# A nanobody against a Burkholderiales helix-turn-helix protein

The target is a helix-turn-helix protein from Burkholderiales.

Target sequence: MATTPEVLVLPDGRMDRKNASKYLGNAPKTLAQWAVKGVGPRFIKRGRVWYFKEDLDHWLKAGAATSTAAARAMEAVQ

Starting nanobody, numbered sequentially along the chain: QVQLQESGGGLVQAGGSLRLSCAASGSTSSINSMGWYRQAPGKEREFVAGINRLGNTDYADSVKGRFTISRDNAKNTVYLQMNSLKPEDTAVYYCAVDEREGGFFPPPGLSRGLYWGQGTQVTVSS

The predicted pose of the binder on its target:
């Protein structure tokens, strides 16, 4: 199966940080910076960091709707 | 596995203040964020305020400047100081805790990882 950058999403909707970054269209270091500052999309740490598709989808919608959480994430990166 | 005990609700006149508390017990090591949601009669449950374990806070626009959220990590307790109360603040207030980390507080329909309290009534009379 030939692909350009596929996003690997596990059956339960999980993505590691690399794939979550591809899904969102940002650099992996942006997600890492957000996690350190306590902003950005929700995630869980179970040995490594996991993001869920439903949380990423909500994050994208919140960015379009100018939520306080999305605004904080943008400020933290600046 | 996580139990939430809410207190501080009641009846207050407009312009008054109340302080809500919510203490978490049980399997508390997984708690990252704590917050408050509310549901007025005939309305959908909505986010009010939240605070994560790094101390970052968020508020609904309707309560900014009037409500203050804080937490005591040693007691696993979140507080909501509600000042300048309005009749529109009348609702059942629900404590929620979140096992997932990050900076946004989920809407009620995106509740995976959340544990809910039983709710406490706040009534603001004019």
């Amino acid at each position: 199966m030939a692909t350009t950058p596929e996003v690997l999403v596990l059956p339960d909707g999980r993505m590691d940080r690399k794939n979550a970054s591809k899904y969102l269209g940002n650099a992996p270091k942006t997600l890492a910076q957000w996690a350190v500052k306590g902003v950005g999309p929700r995630f869980i740490k179970r040995g490594r960091v996991w993001y869920f598709k439903e949380d990423l989808d909500h994050w994208l919608k919140a960015g379009a709707a100018t939520s306080t959480a999305a605004a904080r994430a943008m400020e933290a990166v600046q | 596995q996580v139990q939430l005990q809410e207190s501080g609700g009641g009846l207050v006149q407009a312009g008054g203040s109340l302080r809500l508390s919510c203490a978490a017990s049980g399997s508390t090591s997984s708690i990252n964020s704590m917050g408050w949601y509310r549901q007025a009669p005939g309305k959908e449950r909505e986010f009010v305020a939240g605070i994560n374990r790094l101390g970052n806070t968020d508020y609904a626009d309707s309560v900014k400047g009037r409500f203050t959220i804080s937490r005591d990590n040693a007691k696993n307790t979140v507080y909501l100081q509600m000042n300048s109360l309005k009749p529109e603040d009348t609702a059942v207030y629900y404590c929620a805790v979140d096992e997932r980390e990050g900076g946004f507080f989920p809407p009620p329909g995106l509740s995976r990882g959340l544990y809910w309290g039983q709710g406490t009534q706040v009534t603001v009379s004019s």

All structures here are computed, and the effect of each substitution is inferred from those predictions rather than measured.

## CDR3 and the target loop around R42

What happens when the starting nanobody takes R100M and F104V in CDR3?

The modelled interface improves, and this variant becomes the template. Binder R100 forms salt bridges with target E54 and D55 but sits close to the like charge of R42. M100 gives up those bridges and rests against target R42, F43, I44 and F52, a largely hydrophobic patch that plausibly suits a flexible, neutral side chain. V104 trades the broad contacts of F104 for one with target W59. Neither substitution can be credited alone.

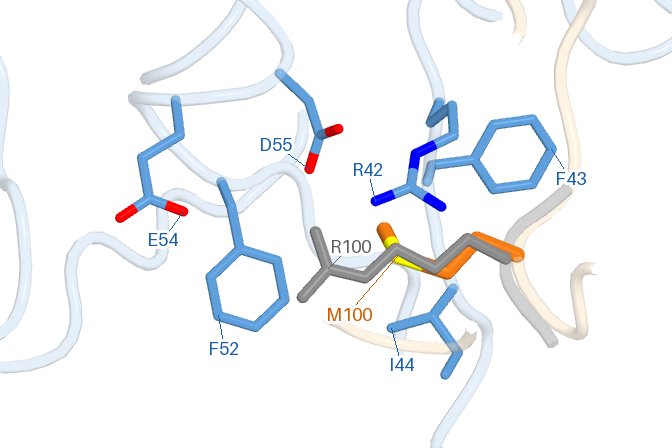
R100M beside target R42, F43, I44, F52, E54 and D55, with the old side chain gray, the new one orange and target residues blue. The close-ups each come from a single predicted structure, whose polar contacts are dashed; the description keeps to bonds found in a majority of the models.

How does the template respond to N52G in CDR2 with G102W and P107S in CDR3?

The modelled interface deteriorates sharply, leaving no reliable placement of the binder. In the template, N52 hydrogen bonds to the backbone of target G38, P107 leans on target H58, and G102 skims the target loop from G38 to F43. Tryptophan may not fit so near that loop, though the other changes could also be responsible.

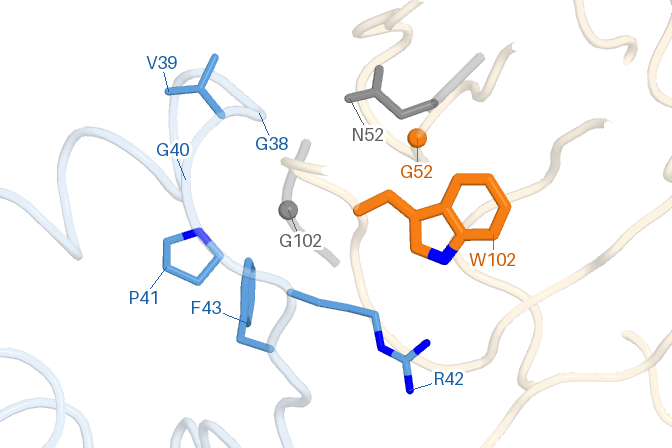
G102W and N52G beside target G38 to F43.

What comes of combining N52Y, D58E and R112H?

The modelled interface deteriorates. Binder H112 keeps the backbone hydrogen bond to target R42 and the contact with F52, but lacks arginine's salt bridge to E54. In CDR2, Y52 and E58 make no lasting contact, and neighbouring L54 and N56 let go of target K37 and G38. The decline may reflect both the missing charge pair and a loosened CDR2.

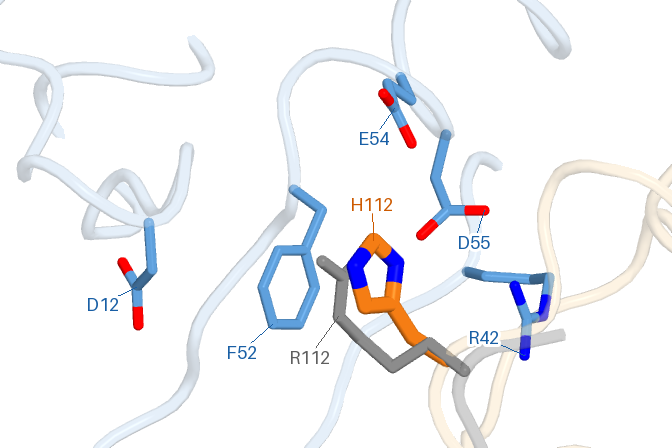
R112H beside target R42, F52, E54 and D55.

## CDR1, CDR2 and target V36 to G38

Do T28I in CDR1 and L54R in CDR2 make a difference?

The modelled interface is essentially unchanged, so the template stays. Binder position 28 is clear of the target with either side chain. R54 retains leucine's contact with target K37, and also touches V36 and hydrogen bonds to its backbone. An extra hydrogen bond does not guarantee a better prediction.

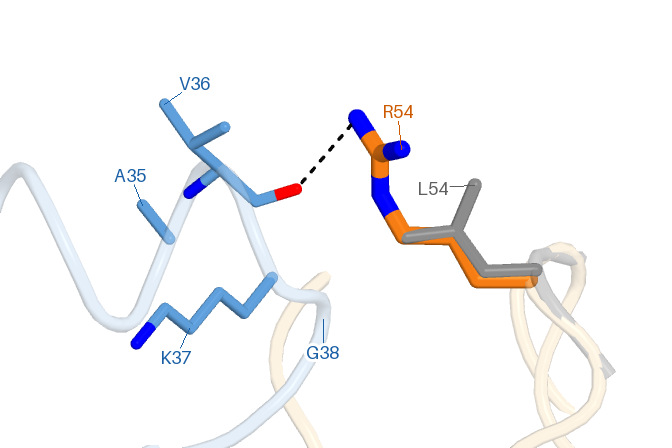
L54R beside target A35 to G38.

And if L54R comes with E101R and L110W in CDR3?

The modelled interface improves, and all three substitutions enter the template. Binder R54 again bonds to the backbone of target V36. R101 pairs backbone to backbone with target F43, just as glutamate does. Where L110 touches only target E54, the broad ring of W110 covers E54, D55 and H58. Since L54R made little difference earlier, the CDR3 changes are the likelier source of the gain, but their shares are unknown.

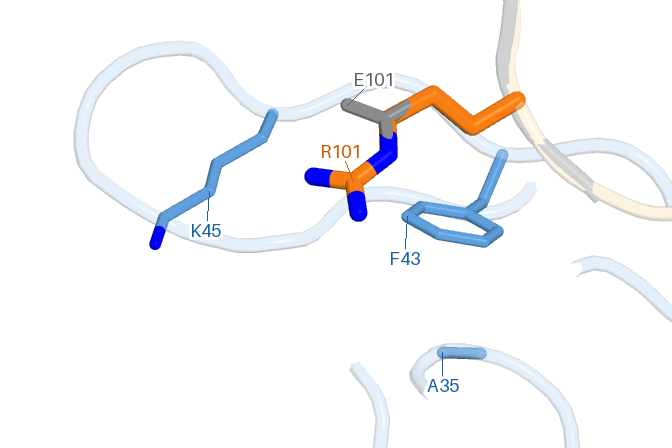
E101R beside target A35, F43 and K45.

What do N32Y, R53S and S111Q do, one in each CDR?

Together they improve the modelled interface, and the variant is the new template. None of the three original residues holds a lasting contact, nor do S53 and Q111. Binder Y32 just grazes target G38, which R54 now touches too. These small differences do not clearly explain the gain.

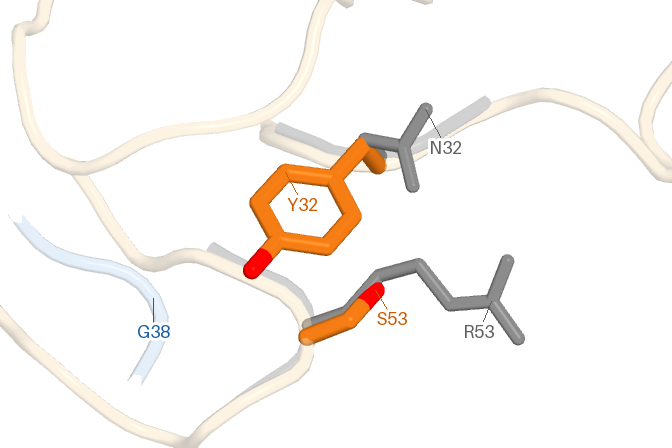
N32Y and R53S near target G38.

## Along target R42 to K45

How does CDR3 fare with D98L, P106A and G113L?

The modelled interface deteriorates greatly, and the prediction cannot settle on a complex. All three binder positions adjoin target R42: D98 forms a salt bridge with it, P106 lies against it and G113 brushes it. Leucine cannot pair with that charge, and replacing proline and glycine may also reshape the loop.

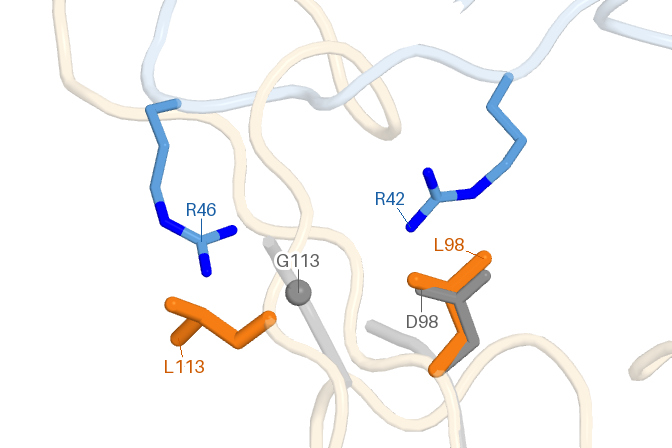
D98L and G113L near target R42 and R46, with the variant laid onto the template's pose.

What follows from N56T, R101K and L114N?

The modelled interface deteriorates. Binder T56 bonds to the backbone of target G38 but misses K37, which asparagine also reaches. K101 preserves the charge and the pairing with target F43, yet loses the contact R101 makes with K45 in the current template. N114 no longer brushes target R42. Several small losses may add up.

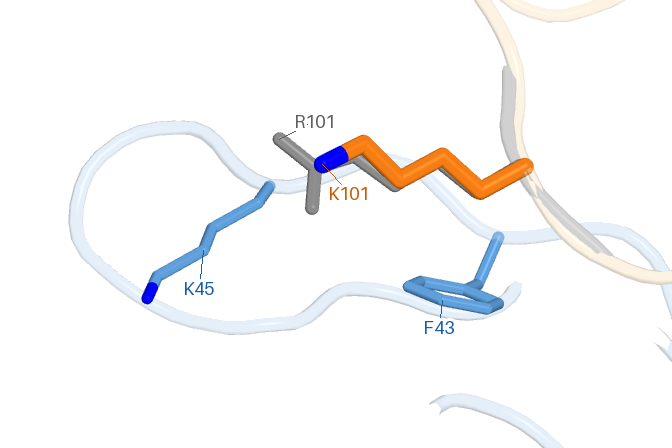
R101K beside target F43 and K45.

What if both arginines are replaced, through R54G and R101D?

A large deterioration of the modelled interface follows. Without a side chain, binder G54 loses its hold on target V36, K37 and G38. D101 keeps its backbone bond to target F43 but does not engage K45, despite their opposite charges. At this position, reach may matter more than charge pairing, although the loss at 54 confounds that reading.

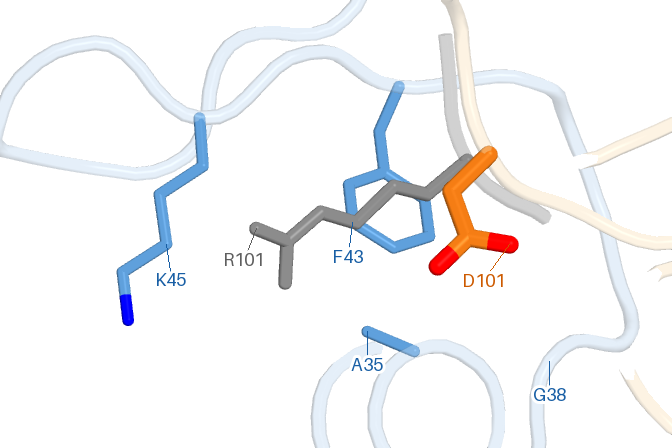
R101D beside target A35, G38, F43 and K45.

Where does the pair D58L and R101S lead?

Here the modelled interface deteriorates markedly. Binder D58 hydrogen bonds to target T68 in the template, whereas leucine's side chain cannot and touches A69 instead. S101, like lysine and aspartate, keeps the F43 pairing without reaching target K45. That backbone bond tolerates many side chains but appears insufficient by itself.

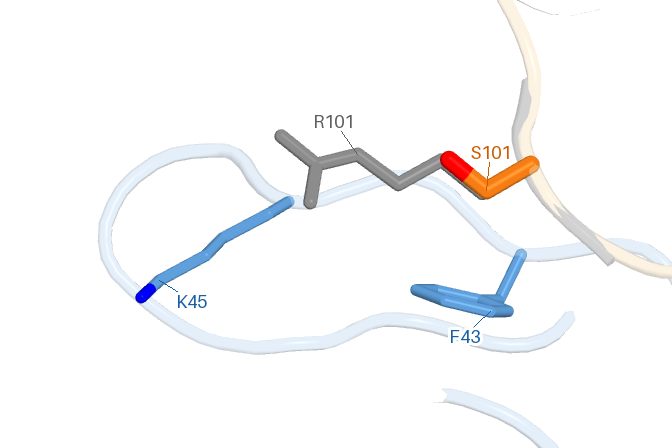
R101S beside target F43 and K45.

What is the effect of D58T, M100F and W110Y?

The modelled interface deteriorates. Binder F100 meets the same target residues as methionine, so its contacts offer no explanation. T58 loses the bond to target T68, and the smaller ring of Y110 covers target E54 and D55 but not H58. These two losses are the more apparent causes.

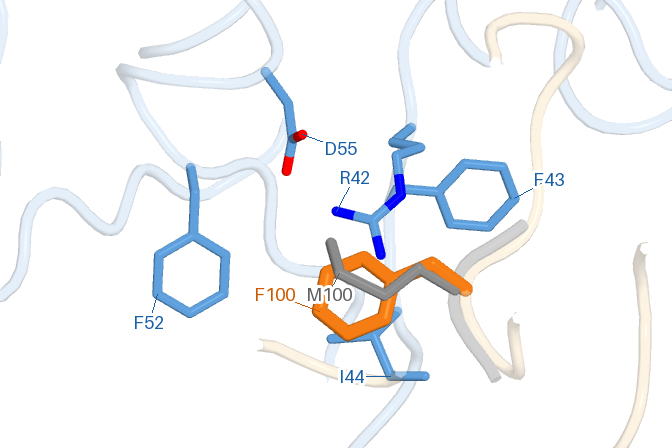
M100F beside target R42, F43, I44, F52 and D55.

How do R54D, N56S and R101D act together?

They make the modelled interface deteriorate severely, with no trustworthy binding arrangement. In the template, binder R54 and N56 bond to the target backbone from V36 to G38. Exposed backbone carbonyls there would favor hydrogen bond donors over aspartate, and serine has less reach than asparagine. R101D also removes the long side chain that touches target K45.

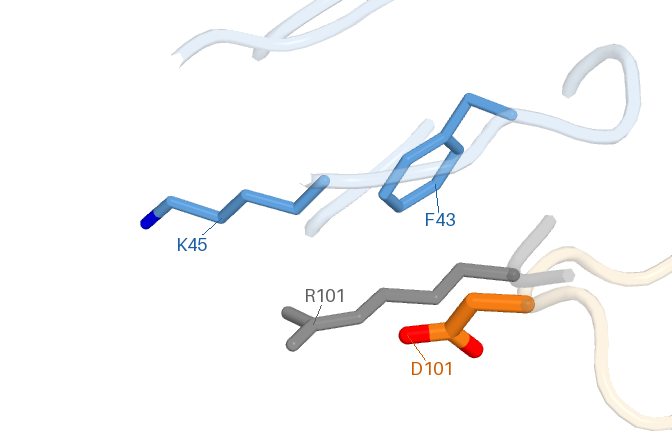
R101D beside target F43 and K45.

## Target E54 to W59 and the flanking loop

What happens with T57W in CDR2 plus E99Q and R112L in CDR3?

The modelled interface deteriorates substantially. Binder W57 keeps the backbone bond to target R72 and adds side-chain contact with it. However, Q99 loses the salt bridge to target R46, and L112 loses the one to E54 while retaining its R42 and F52 contacts. As with R112H, this suggests that the charge pairs matter.

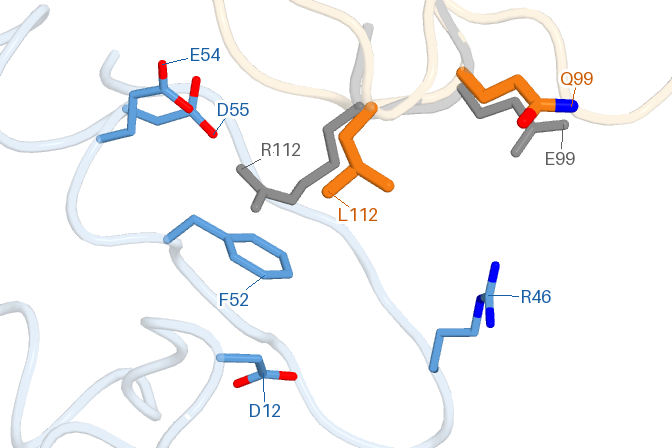
R112L and E99Q beside target R46, F52, E54 and D55.

What about D98N, G103R and W110F, all in CDR3?

The modelled interface deteriorates so far that the binder's position becomes uncertain. Binder N98 has nearly aspartate's shape but no charge for target R42. G103 bonds backbone to backbone with target G40, where arginine may be too bulky, and F110 offers less surface than tryptophan. Any of these could contribute.

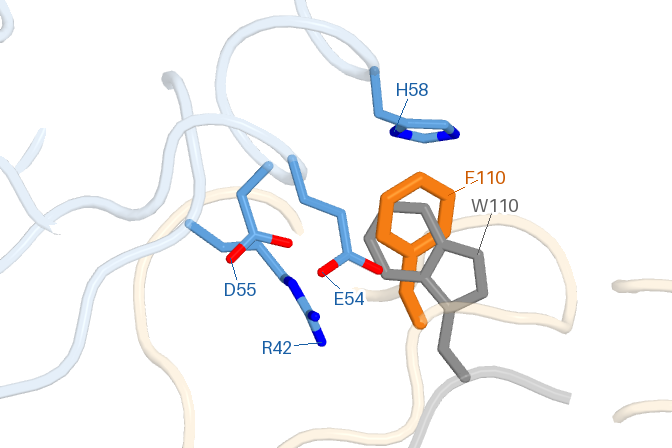
W110F beside target R42, E54, D55 and H58.

What results when V104F restores the original phenylalanine alongside P107T and W110E?

The modelled interface shows a steep deterioration. Binder F104 expands on valine's contact with target W59, reaching H58 and A62 and bonding to the G40 backbone, while T107 still touches H58. But E110 leaves the target, plausibly repelled by its acidic E54 and D55, and binder M100 slips off target F52.

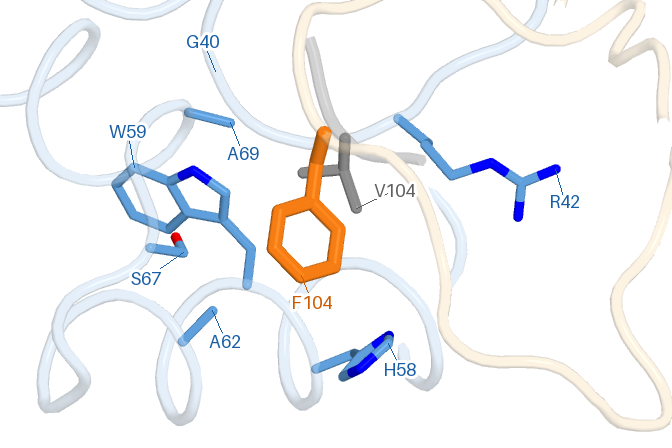
V104F beside target G40, R42, H58, W59 and A62.

How does the design respond to R54K and D98P?

Its modelled interface deteriorates heavily, and no dependable complex emerges. Binder K54 keeps the positive charge, though it may not reproduce arginine's bond to target V36. P98 removes the partner of target R42 and constrains the CDR3 backbone. Every variant replacing D98 loses its placement, although each carries other substitutions too.

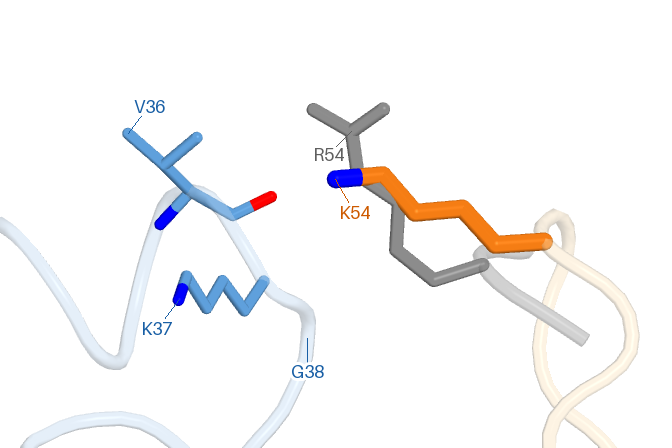
R54K beside target V36, K37 and G38, with the variant laid onto the template's pose.

What do N56K, G102K and G103M bring?

They bring a major deterioration of the modelled interface, with the binder's location unresolved. The two CDR3 glycines run close along the target loop around G40, so long side chains may crowd it or prevent the necessary turn. Binder K56 also replaces the amide that bonds to target K37 and G38.

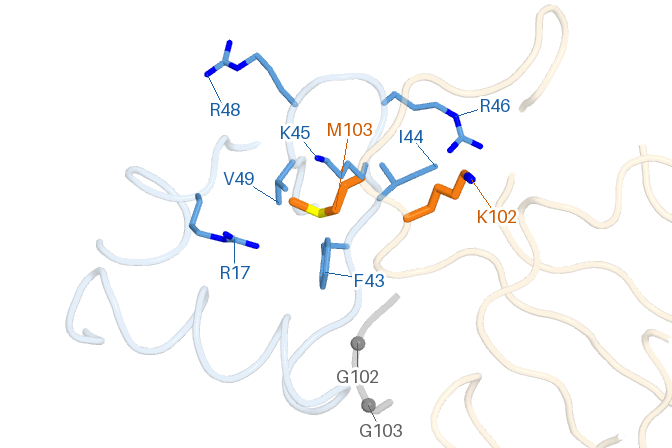
G102K and G103M with target R17, F43 to R46, R48 and V49, with the variant laid onto the template's pose.

How does the template take N56Q, M100K and W110Q?

The modelled interface deteriorates drastically, and the docking is no longer credible. Binder K100 returns a positive charge to the hydrophobic patch beside target R42. Q110 removes the ring covering target E54, D55 and H58, and Q56 lengthens the amide facing K37 and G38. Their separate effects cannot be untangled.

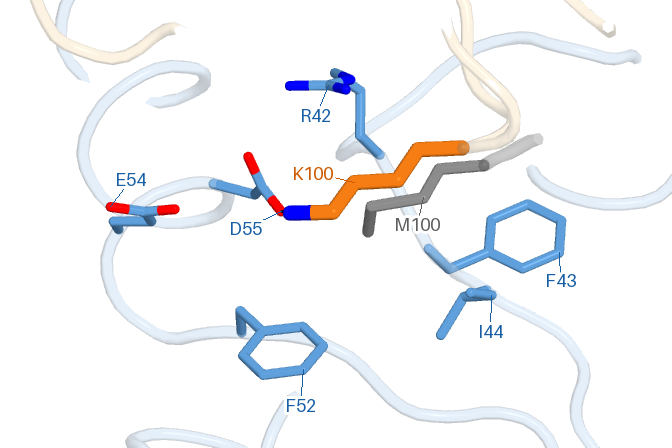
M100K beside target R42, F43, I44, F52, E54 and D55.

## The resulting complex

The best design carries N32Y, R53S, L54R, R100M, E101R, F104V, L110W and S111Q. Its modelled interface is greatly improved over the start and is predicted with confidence.

Final sequence: QVQLQESGGGLVQAGGSLRLSCAASGSTSSIYSMGWYRQAPGKEREFVAGINSRGNTDYADSVKGRFTISRDNAKNTVYLQMNSLKPEDTAVYYCAVDEMRGGVFPPPGWQRGLYWGQGTQVTVSS

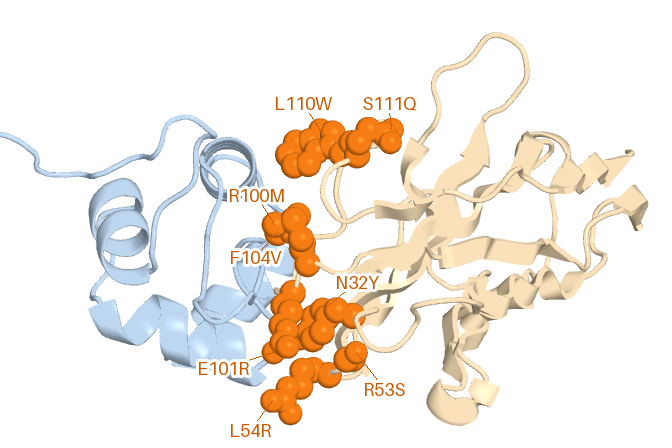
The whole final complex, with the target pale blue, the binder pale orange and side chains that differ from the start as orange spheres.

## What the target wants from a binder

Because substitutions come in groups, each preference is an inference. The predictions favor a CDR3 that follows the target loop from G40 to R46, with backbone bonds from binder G103, R101 and R112. Around these they favor complementary charges: binder D98 for target R42, E99 for R46, and R112 for E54.

They also favor a neutral, hydrophobic residue such as methionine at binder 100, facing target F43, I44 and F52, and arginine at 101, reaching K45. On the target helix, binder W110 spans E54, D55 and H58, while V104 meets W59 and P107 meets H58. In CDR2, the favored design offers donors at N52, R54 and N56 to the target backbone from V36 to G38, and D58 to target T68.

The predictions argue against side chains at binder glycines 102 and 103, positive charge at 100, an acidic or smaller residue at 110, and removing the charges at 98, 99 or 112.